Student: The target is ApaG, a Co2+/Mg2+ efflux protein from Bacteroidota, and the site spans several strands and a neighbouring loop. The binder is a nanobody, numbered sequentially rather than by an antibody scheme.

The target sequence is: MNTLTTSGVQISVRTDFRSDLSEITKSSYFHNYQVQIQNTNSFPIQLKTRDWYIFDSLNEDRYVRGAGVVGEYPILKPGESFQYTSGCDLRSEIGYMKGFYTFINLLDGNLFEAVVPDFRLEYPAKLN

The starting nanobody is: EVQLVESGGGVVQPGGSLRLSCAASGFTISNYALYWYRQAAGIERELIASISSRGNPYYVDSVKGRFTISRDNSENTMYLQMNSLRAEDTGLYYCAAENVLFAPQGIDYWGQGTLVTVSS

Co-folded model of the target and the binder:
């Protein structure tokens, strides 16, 4: 589990390869990732957008900008946390993701970014 | 085949109301976040409202208090109740769906759009 704190927002990521949701013979390698977001600022914030950079080692890189996360736009008071799980389908046995979330400071209306720690997505049969 | 089909658009006077529907076929909406986007002439498509797979709504400021998004998973349909319509609400309204279990690929499906015209 990788953790970073930037702009007063602590972001932790765990990953899990899902053989039950993968189709190896069709080059489909599915991974879950669970994200925990904690507001360590003294002001309330709201998540507005996500930006993901997906590196699929034998394929072209992907960039995704989307509204919210899993259809949610969590408002986090100081100290509050939000957790969600989603997944990423790779065409390769090895890749990684990195990105950031954009938040609004609900006291002053300013936008700011918080960095997601880079995390690897690896098919277990190749780890050795 | 997978489709999202909007309906309920039309011409309405300022202050009037419309109810848009977005019917899904070829998939069930239960694991999807659902979105309404609006495109006015000469402007990029903009998010106006969304509803999570758990039923939590979100609205941009310009429509908050006037529009209500809802979903009926048993009817496989999303709705947008639009009240107190204004001229600036004129545009093509699209529904969209994002699979919450397979993000981050973004929006999976788009509808063709339904036209709303607010004019006196």
């Amino acid at each position: 589990m990788n953790t970073l704190t930037t702009s007063g927002v602590q972001i932790s990521v765990r990953t899990d390869f899902r053989s039950d949701l993968s189709e190896i013979t069709k080059s489909s390698y599915f991974h879950n990732y669970q994200v925990q977001i904690q507001n360590t600022n003294s002001f309330p914030i709201q998540l507005k957008t996500r930006d993901w950079y997906i590196f699929d080692s034998l394929n072209e890189d992907r960039y995704v900008r989307g509204a919210g996360v899993v259809g949610e736009y969590p408002i986090l008071k100081p100290g509050e946390s939000f957790q969600y799980t989603s997944g990423c389908d790779l065409r390769s046995e090895i890749g990684y993701m990195k990105g950031f979330y954009t938040f609004i400071n609900l006291l002053d209306g300013n936008l700011f970014e918080a960095v997601v720690p880079d995390f690897r997505l690896e098919y277990p049969a190749k780890l050795n | 085949e997978v489709q999202l089909v909007e309906s309920g658009g039309g011409v309405v006077q300022p202050g009037g109301s419309l109810r848009l529907s977005c019917a899904a076929s070829g998939f069930t909406i239960s694991n999807y976040a659902l979105y309404w986007y609006r495109q006015a002439a000469g402007i990029e498509r903009e998010l106006i409202a969304s509803i999570s797979s758990r039923g939590n709504p979100y609205y941009v400021d310009s429509v908050k208090g006037r529009f209500t998004i809802s979903r009926d998973n048993s009817e496989n349909t999303m709705y947008l109740q639009m009240n107190s319509l204004r001229a600036e609400d004129t545009g093509l309204y699209y529904c969209a769906a994002e699979n919450v279990l397979f993000a981050p690929q973004g929006i999976d499906y788009w509808g063709q759009g339904t036209l709303v015209t607010v004019s006196s």

How do they meet?

Tutor: The nanobody's CDR2 meets target Lys48 and loop residues Gly71, Glu72 and Tyr73. CDR3 reaches target Phe30, Arg50, Ile54, Val70, Ser86 and Cys88. All structures and binding outcomes here are computed, not measured. Each mutant is built on and compared with the best design so far, the incumbent.

Student: What does Tyr58 to Glu, in CDR2, do to target engagement?

Tutor: Engagement is predicted to be far weaker. Tyr58 hydrogen-bonds to target Lys48 and rests against Tyr73. Glutamate might seem a good partner for lysine, but the mutant cannot be placed reliably on the target, so the ring's importance is an inference.

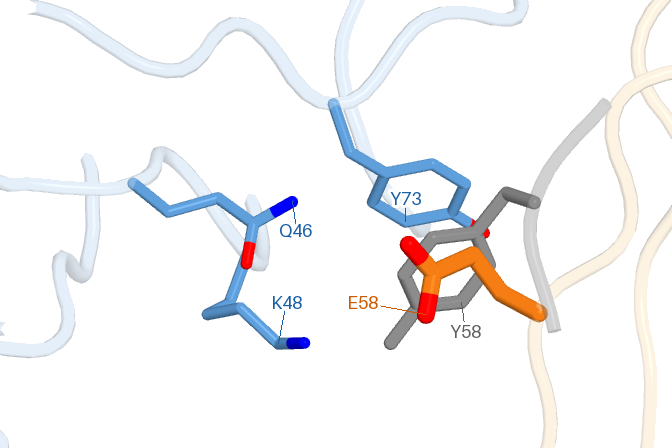
Binder Tyr58 to Glu, with the old side chain gray, the new one orange, and target Gln46, Lys48 and Tyr73 blue. These views use one predicted model apiece and draw its polar contacts as dashes; the text goes by what most predictions agree on, which may be fewer bonds.

Student: Can the Val100 to Thr mutant, in CDR3, out-bind the incumbent?

Tutor: No, it ties in the predictions. Both residues lie against target Val70 and hydrogen-bond through their backbone to Ser86. Threonine's similar branched shape probably suffices, but a tie leaves valine in place.

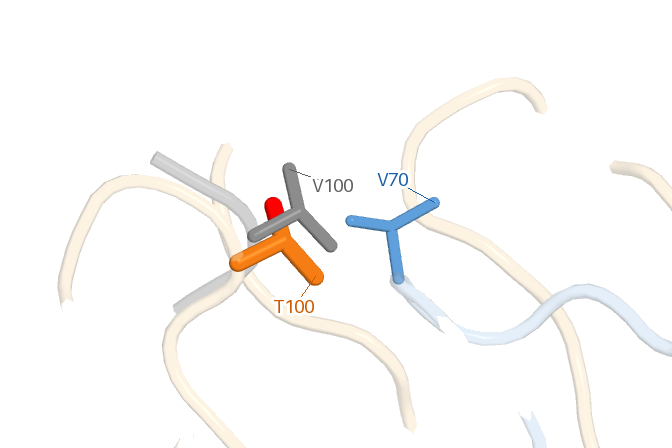
Binder Val100 to Thr, beside target Val70.

Student: Does Arg54 to His, in CDR2, give better affinity?

Tutor: No, predicted affinity is about equal. Either side chain only grazes target Glu72, so little changes at the interface.

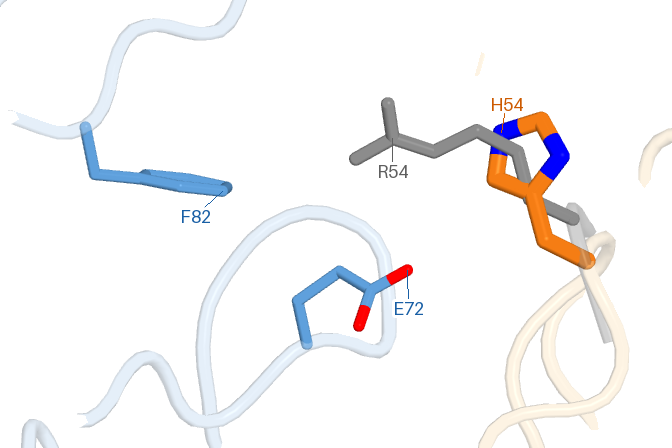
Binder Arg54 to His, with target Glu72 and Phe82.

Student: If the Leu101 to Pro mutant were built, would that CDR3 substitution beat the incumbent?

Tutor: Probably not; it is predicted to fall short. Leucine brushes target Phe30, Ser86 and Gly87, and proline only Ser86. Binder Ser52 and Asn56 also lose their packing against target Glu72, suggesting that proline's constrained backbone shifts how the nanobody sits.

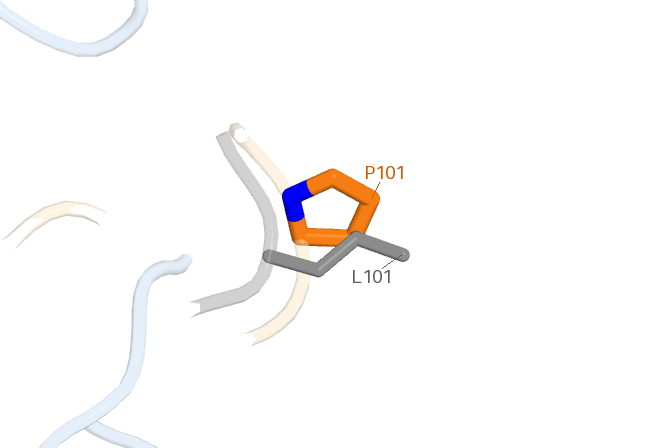
Binder Leu101 to Pro, with no target residue near enough to draw.

Student: Predict the consequence of Ser50 to Asp, in CDR2.

Tutor: No change in engagement is expected. Aspartate keeps the hydrogen bond to target Tyr73 and adds packing there, while binder Tyr35 gains a hydrogen bond to the target's Gly71 backbone. These additions bring no evident advantage, so serine stays.

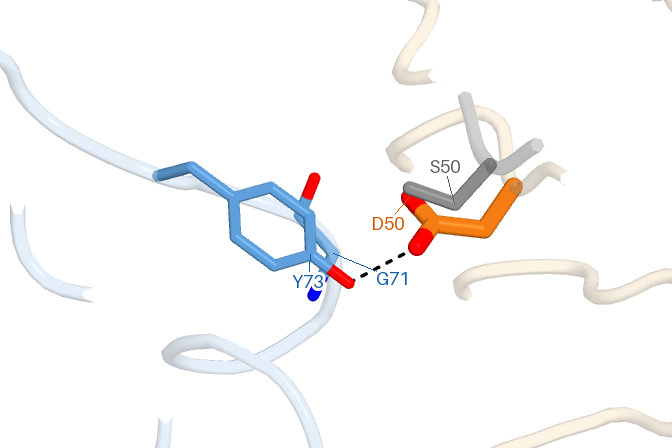
Binder Ser50 to Asp, with target Gly71 and Tyr73.

Student: Can Ala103 to Tyr, in CDR3, out-bind the incumbent?

Tutor: No, its computed binding falls short. Alanine skims target Ser86 and Gly87. Tyrosine presses against target Arg50, Val70 and Ser86, with side-chain or backbone hydrogen bonds to those and to Gly87 and Cys88. Binder Pro104 also reaches target Val64. The contacts don't explain the loss, though fitting the rigid ring may strain the loop.

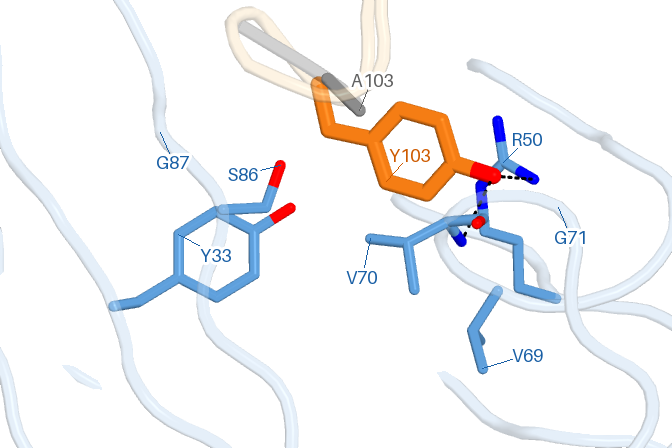
Binder Ala103 to Tyr, with target residues including Arg50, Val70 and Ser86.

Student: Does Glu98 to Asp, in CDR3, improve affinity?

Tutor: No, predicted affinity is poorer. Both acids form a salt bridge with target Arg50, but aspartate is one carbon shorter and may reach it less comfortably.

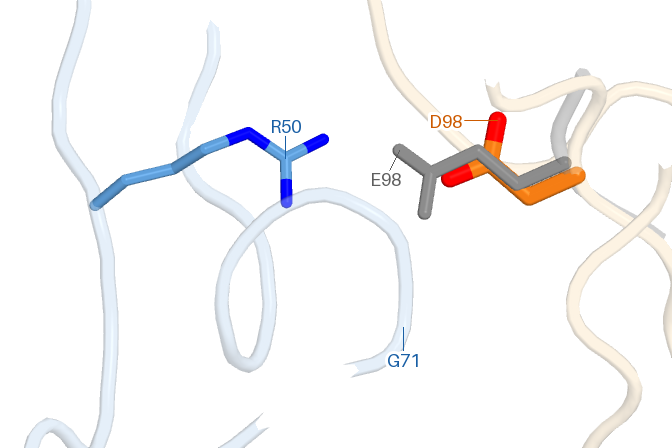
Binder Glu98 to Asp, with target Arg50 and Gly71.

Student: Would a nanobody built with Leu101 to Tyr beat the incumbent?

Tutor: Probably not; they are predicted to be even. Like leucine, tyrosine makes only glancing contact with target Phe30, Ser86 and Gly87. The starting design remains the incumbent.

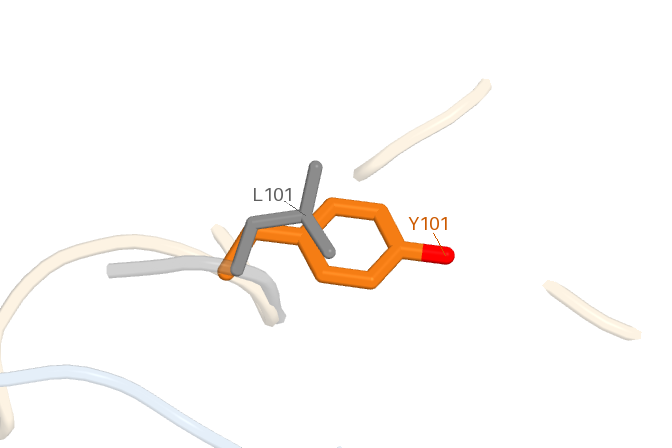
Binder Leu101 to Tyr, with no target residue close enough to show.

Student: What happens to engagement with Pro104 to Ser, in CDR3?

Tutor: It is predicted to be far stronger, and this mutant becomes the incumbent. Proline lies against target Ile54 and Cys88. Serine gives up Ile54, keeps Cys88 and hydrogen-bonds to the target's Gly87 backbone. That bond may explain the gain, as may freeing the loop from proline's ring.

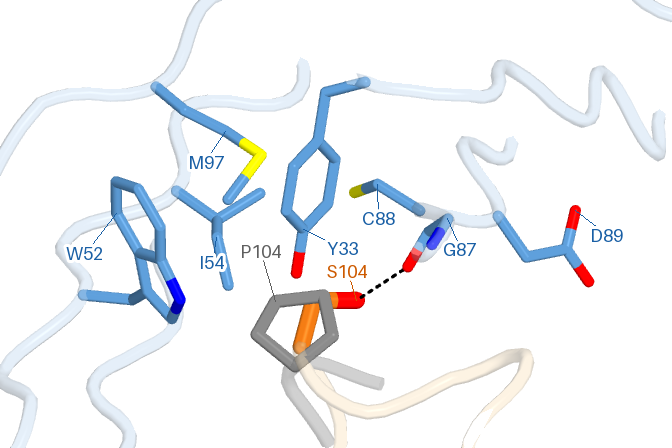
Binder Pro104 to Ser, with target residues including Ile54, Gly87 and Cys88.

Student: Can Ser104 to Leu out-bind this new incumbent?

Tutor: No, it is predicted to fall far short. Leucine nestles among target Tyr33, Trp52, Ile54, Cys88 and Met97, but loses the bond to Gly87. Despite the hydrophobic surroundings, a small hydrogen-bonding residue apparently suits this position better, so Ser104 stays.

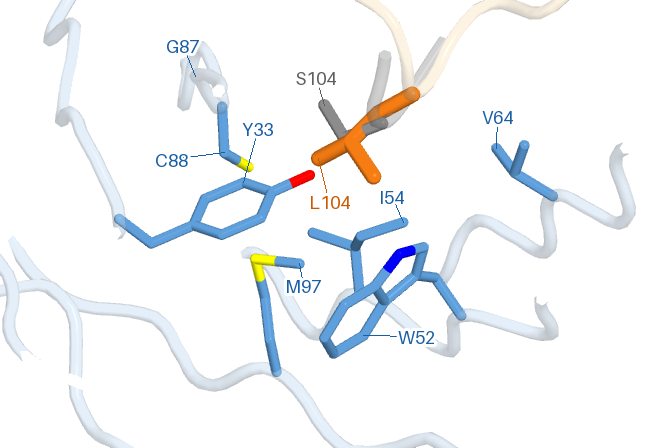
Binder Ser104 to Leu, with target residues including Tyr33, Trp52, Ile54 and Met97.

Student: Does Gly106 to Asp, in CDR3, give better affinity?

Tutor: No, modelled affinity is much poorer. Glycine lightly touches target Arg50 and Val64, and aspartate Val64 and Arg65. Such faint contacts don't account for the drop; perhaps the loop needs glycine's flexibility.

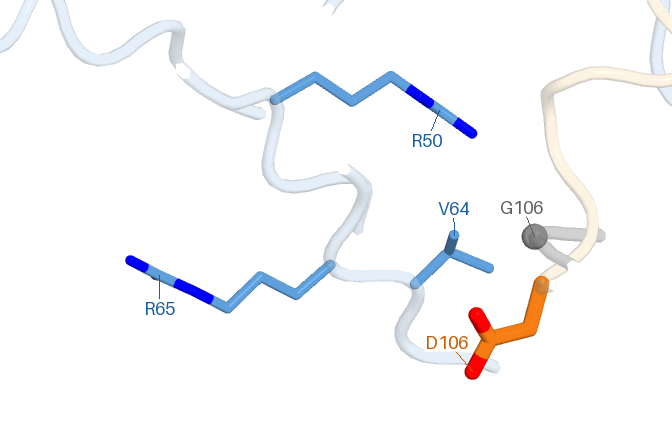
Binder Gly106 to Asp, with target Arg50, Val64 and Arg65.

Student: Assuming Arg54 to Thr were built, would it beat the incumbent?

Tutor: Probably not; the predictions put them level. In this incumbent, Arg54 forms a salt bridge with target Glu72, which threonine scarcely reaches. The bridge therefore seems to contribute little, though arginine is retained.

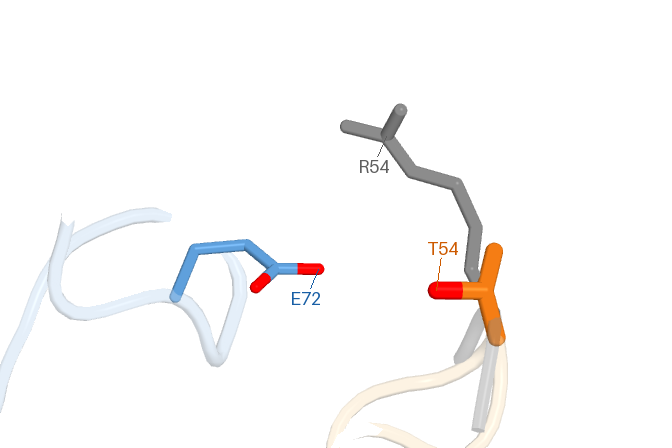
Binder Arg54 to Thr, beside target Glu72.

Student: Predict how Ala33 to His, in CDR1, affects engagement.

Tutor: Essentially no change is expected. Histidine settles against target Val70 and Gly71, which alanine only skims, and binder Tyr35 meets target Ala67. However, binder Ser52 loses its hydrogen bond to target Glu72, and binder Val100 loses its hold on target Val70 and Ser86. Gains and losses plausibly cancel, and alanine stays.

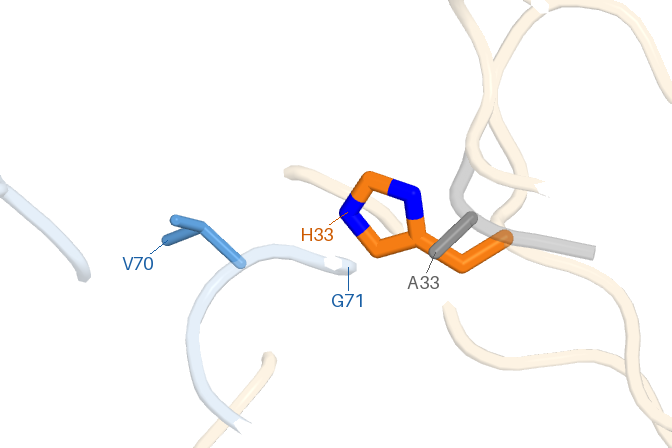
Binder Ala33 to His, with target Val70 and Gly71.

Student: With Ser104 present, can Glu98 to Asp out-bind the incumbent?

Tutor: No, it is again predicted to fall short, although the salt bridge to target Arg50 persists. The same result in both backgrounds suggests that length matters even when charge is preserved.

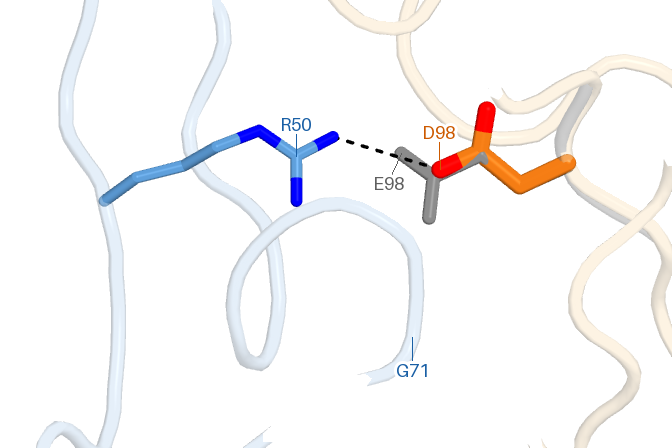
Binder Glu98 to Asp, near target Arg50 and Gly71.

Student: Does Ala103 to Met improve on the incumbent's affinity?

Tutor: Yes, predicted affinity is better, and Met103 is carried forward with Ser104. Alanine's backbone now hydrogen-bonds to target Arg50 and Ser86. Methionine keeps those bonds and adds packing against target Arg50, Val69, Val70 and Ser86, while binder Phe102 gains contact with target Asp89. A flexible hydrophobic chain may fit here more easily than tyrosine, although that mutant has Pro104, so the comparison is imperfect.

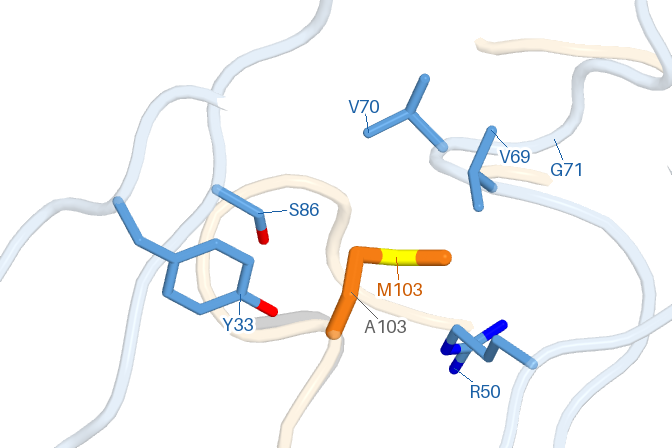
Binder Ala103 to Met, with target residues including Arg50, Val69, Val70 and Ser86.

Student: If built, would the Gln105 to Arg mutant, in CDR3, beat the incumbent?

Tutor: Most likely, yes; it is predicted to bind better and becomes the incumbent. Glutamine hardly reaches target Val64 and Asp89. The longer, positively charged arginine forms a salt bridge with Asp89, the likely source of the gain.

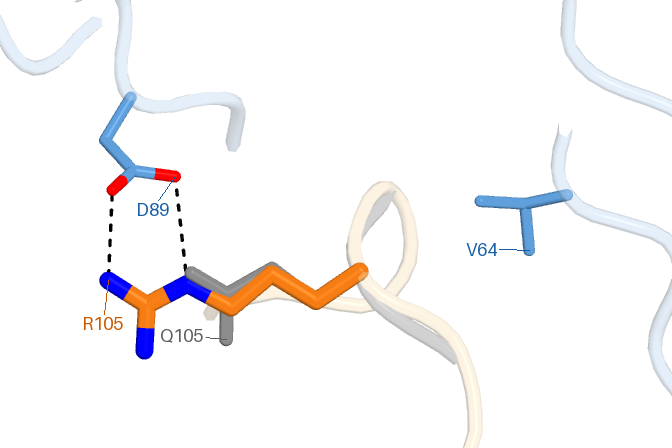
Binder Gln105 to Arg, with target Val64 and Asp89.

Student: What does Leu101 to Tyr do to engagement in this background?

Tutor: Computed engagement is about the same, so leucine stays. Either residue makes a backbone-to-backbone hydrogen bond with target Gly87, which presumably depends little on which of these side chains is attached.

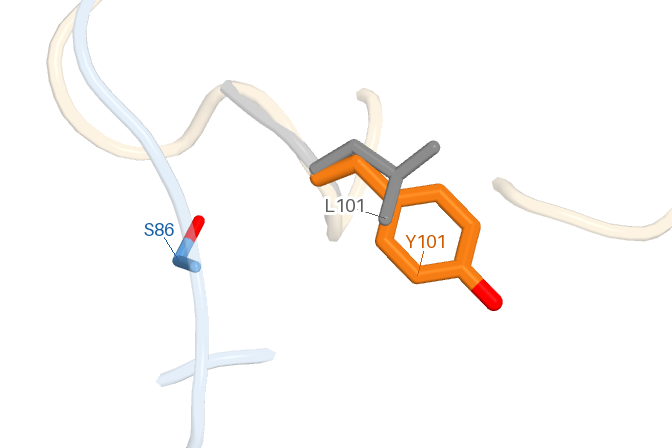
Binder Leu101 to Tyr, beside target Ser86.

Student: Can Arg105 to Thr out-bind the incumbent?

Tutor: No, its predicted binding falls far short. Short, neutral threonine loses the salt bridge to target Asp89 and merely brushes Arg62 and Val64. Together with the glutamine comparison, this suggests that the charge pair matters.

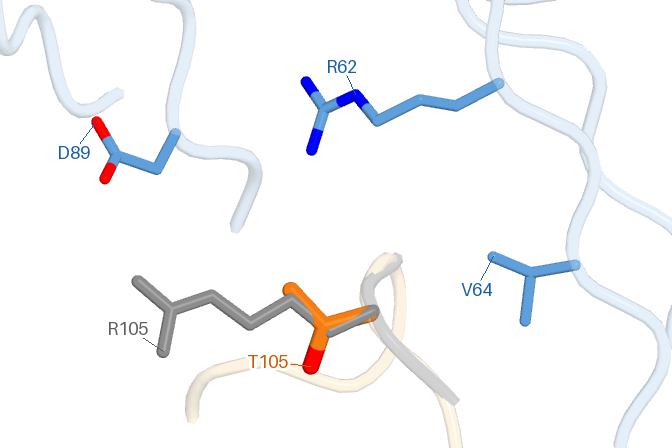
Binder Arg105 to Thr, with target Arg62, Val64 and Asp89.

Student: Which design is best overall?

Tutor: The one combining Pro104 to Ser, Ala103 to Met and Gln105 to Arg. It is predicted to bind far better than the start, with a confidently modelled interface.

Its sequence is: EVQLVESGGGVVQPGGSLRLSCAASGFTISNYALYWYRQAAGIERELIASISSRGNPYYVDSVKGRFTISRDNSENTMYLQMNSLRAEDTGLYYCAAENVLFMSRGIDYWGQGTLVTVSS

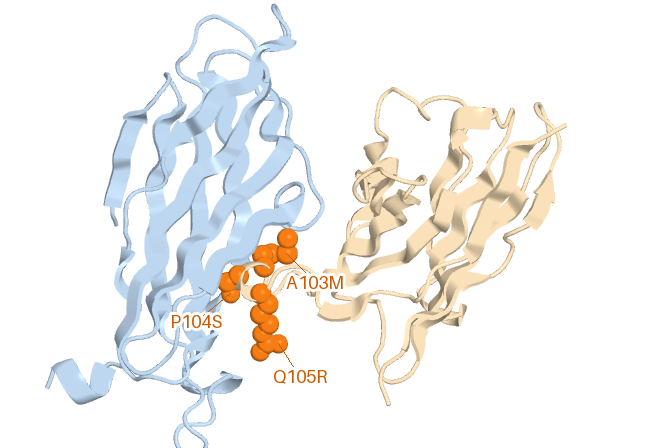
The whole final complex, with the target pale blue, the binder pale orange and the side chains that differ from the start as orange spheres.

Student: So what does this target want from a binder?

Tutor: The predictions favor a CDR3 whose backbone hydrogen-bonds along the target strand at Ser86 and Gly87. On that loop, they favor flexible, hydrophobic Met103 against target Val69 and Val70, small, polar Ser104 bonding to target Gly87, and long, positive Arg105 opposite target Asp89. Binder Glu98 supplies an acid of suitable length for target Arg50. Position 100 accepts valine or threonine, and binder Phe102 covers target Phe30, though no substitution tests it.

In CDR2, they favor keeping aromatic Tyr58 by target Lys48 and Tyr73, while the binder's polar Ser50, Ser52 and Asn56 hydrogen-bond to the target loop. Binder positions 33, 50 and 54 tolerate the alternatives considered, without gain.

They argue against glutamate at binder position 58, aspartate at 98 or 106, proline at 101, proline or leucine at 104, threonine at 105, and tyrosine at 103, at least beside Pro104. Extra contacts alone are a poor guide here: predicted binding seems to improve when a side chain suits its partner and lets CDR3 sit comfortably along the strand.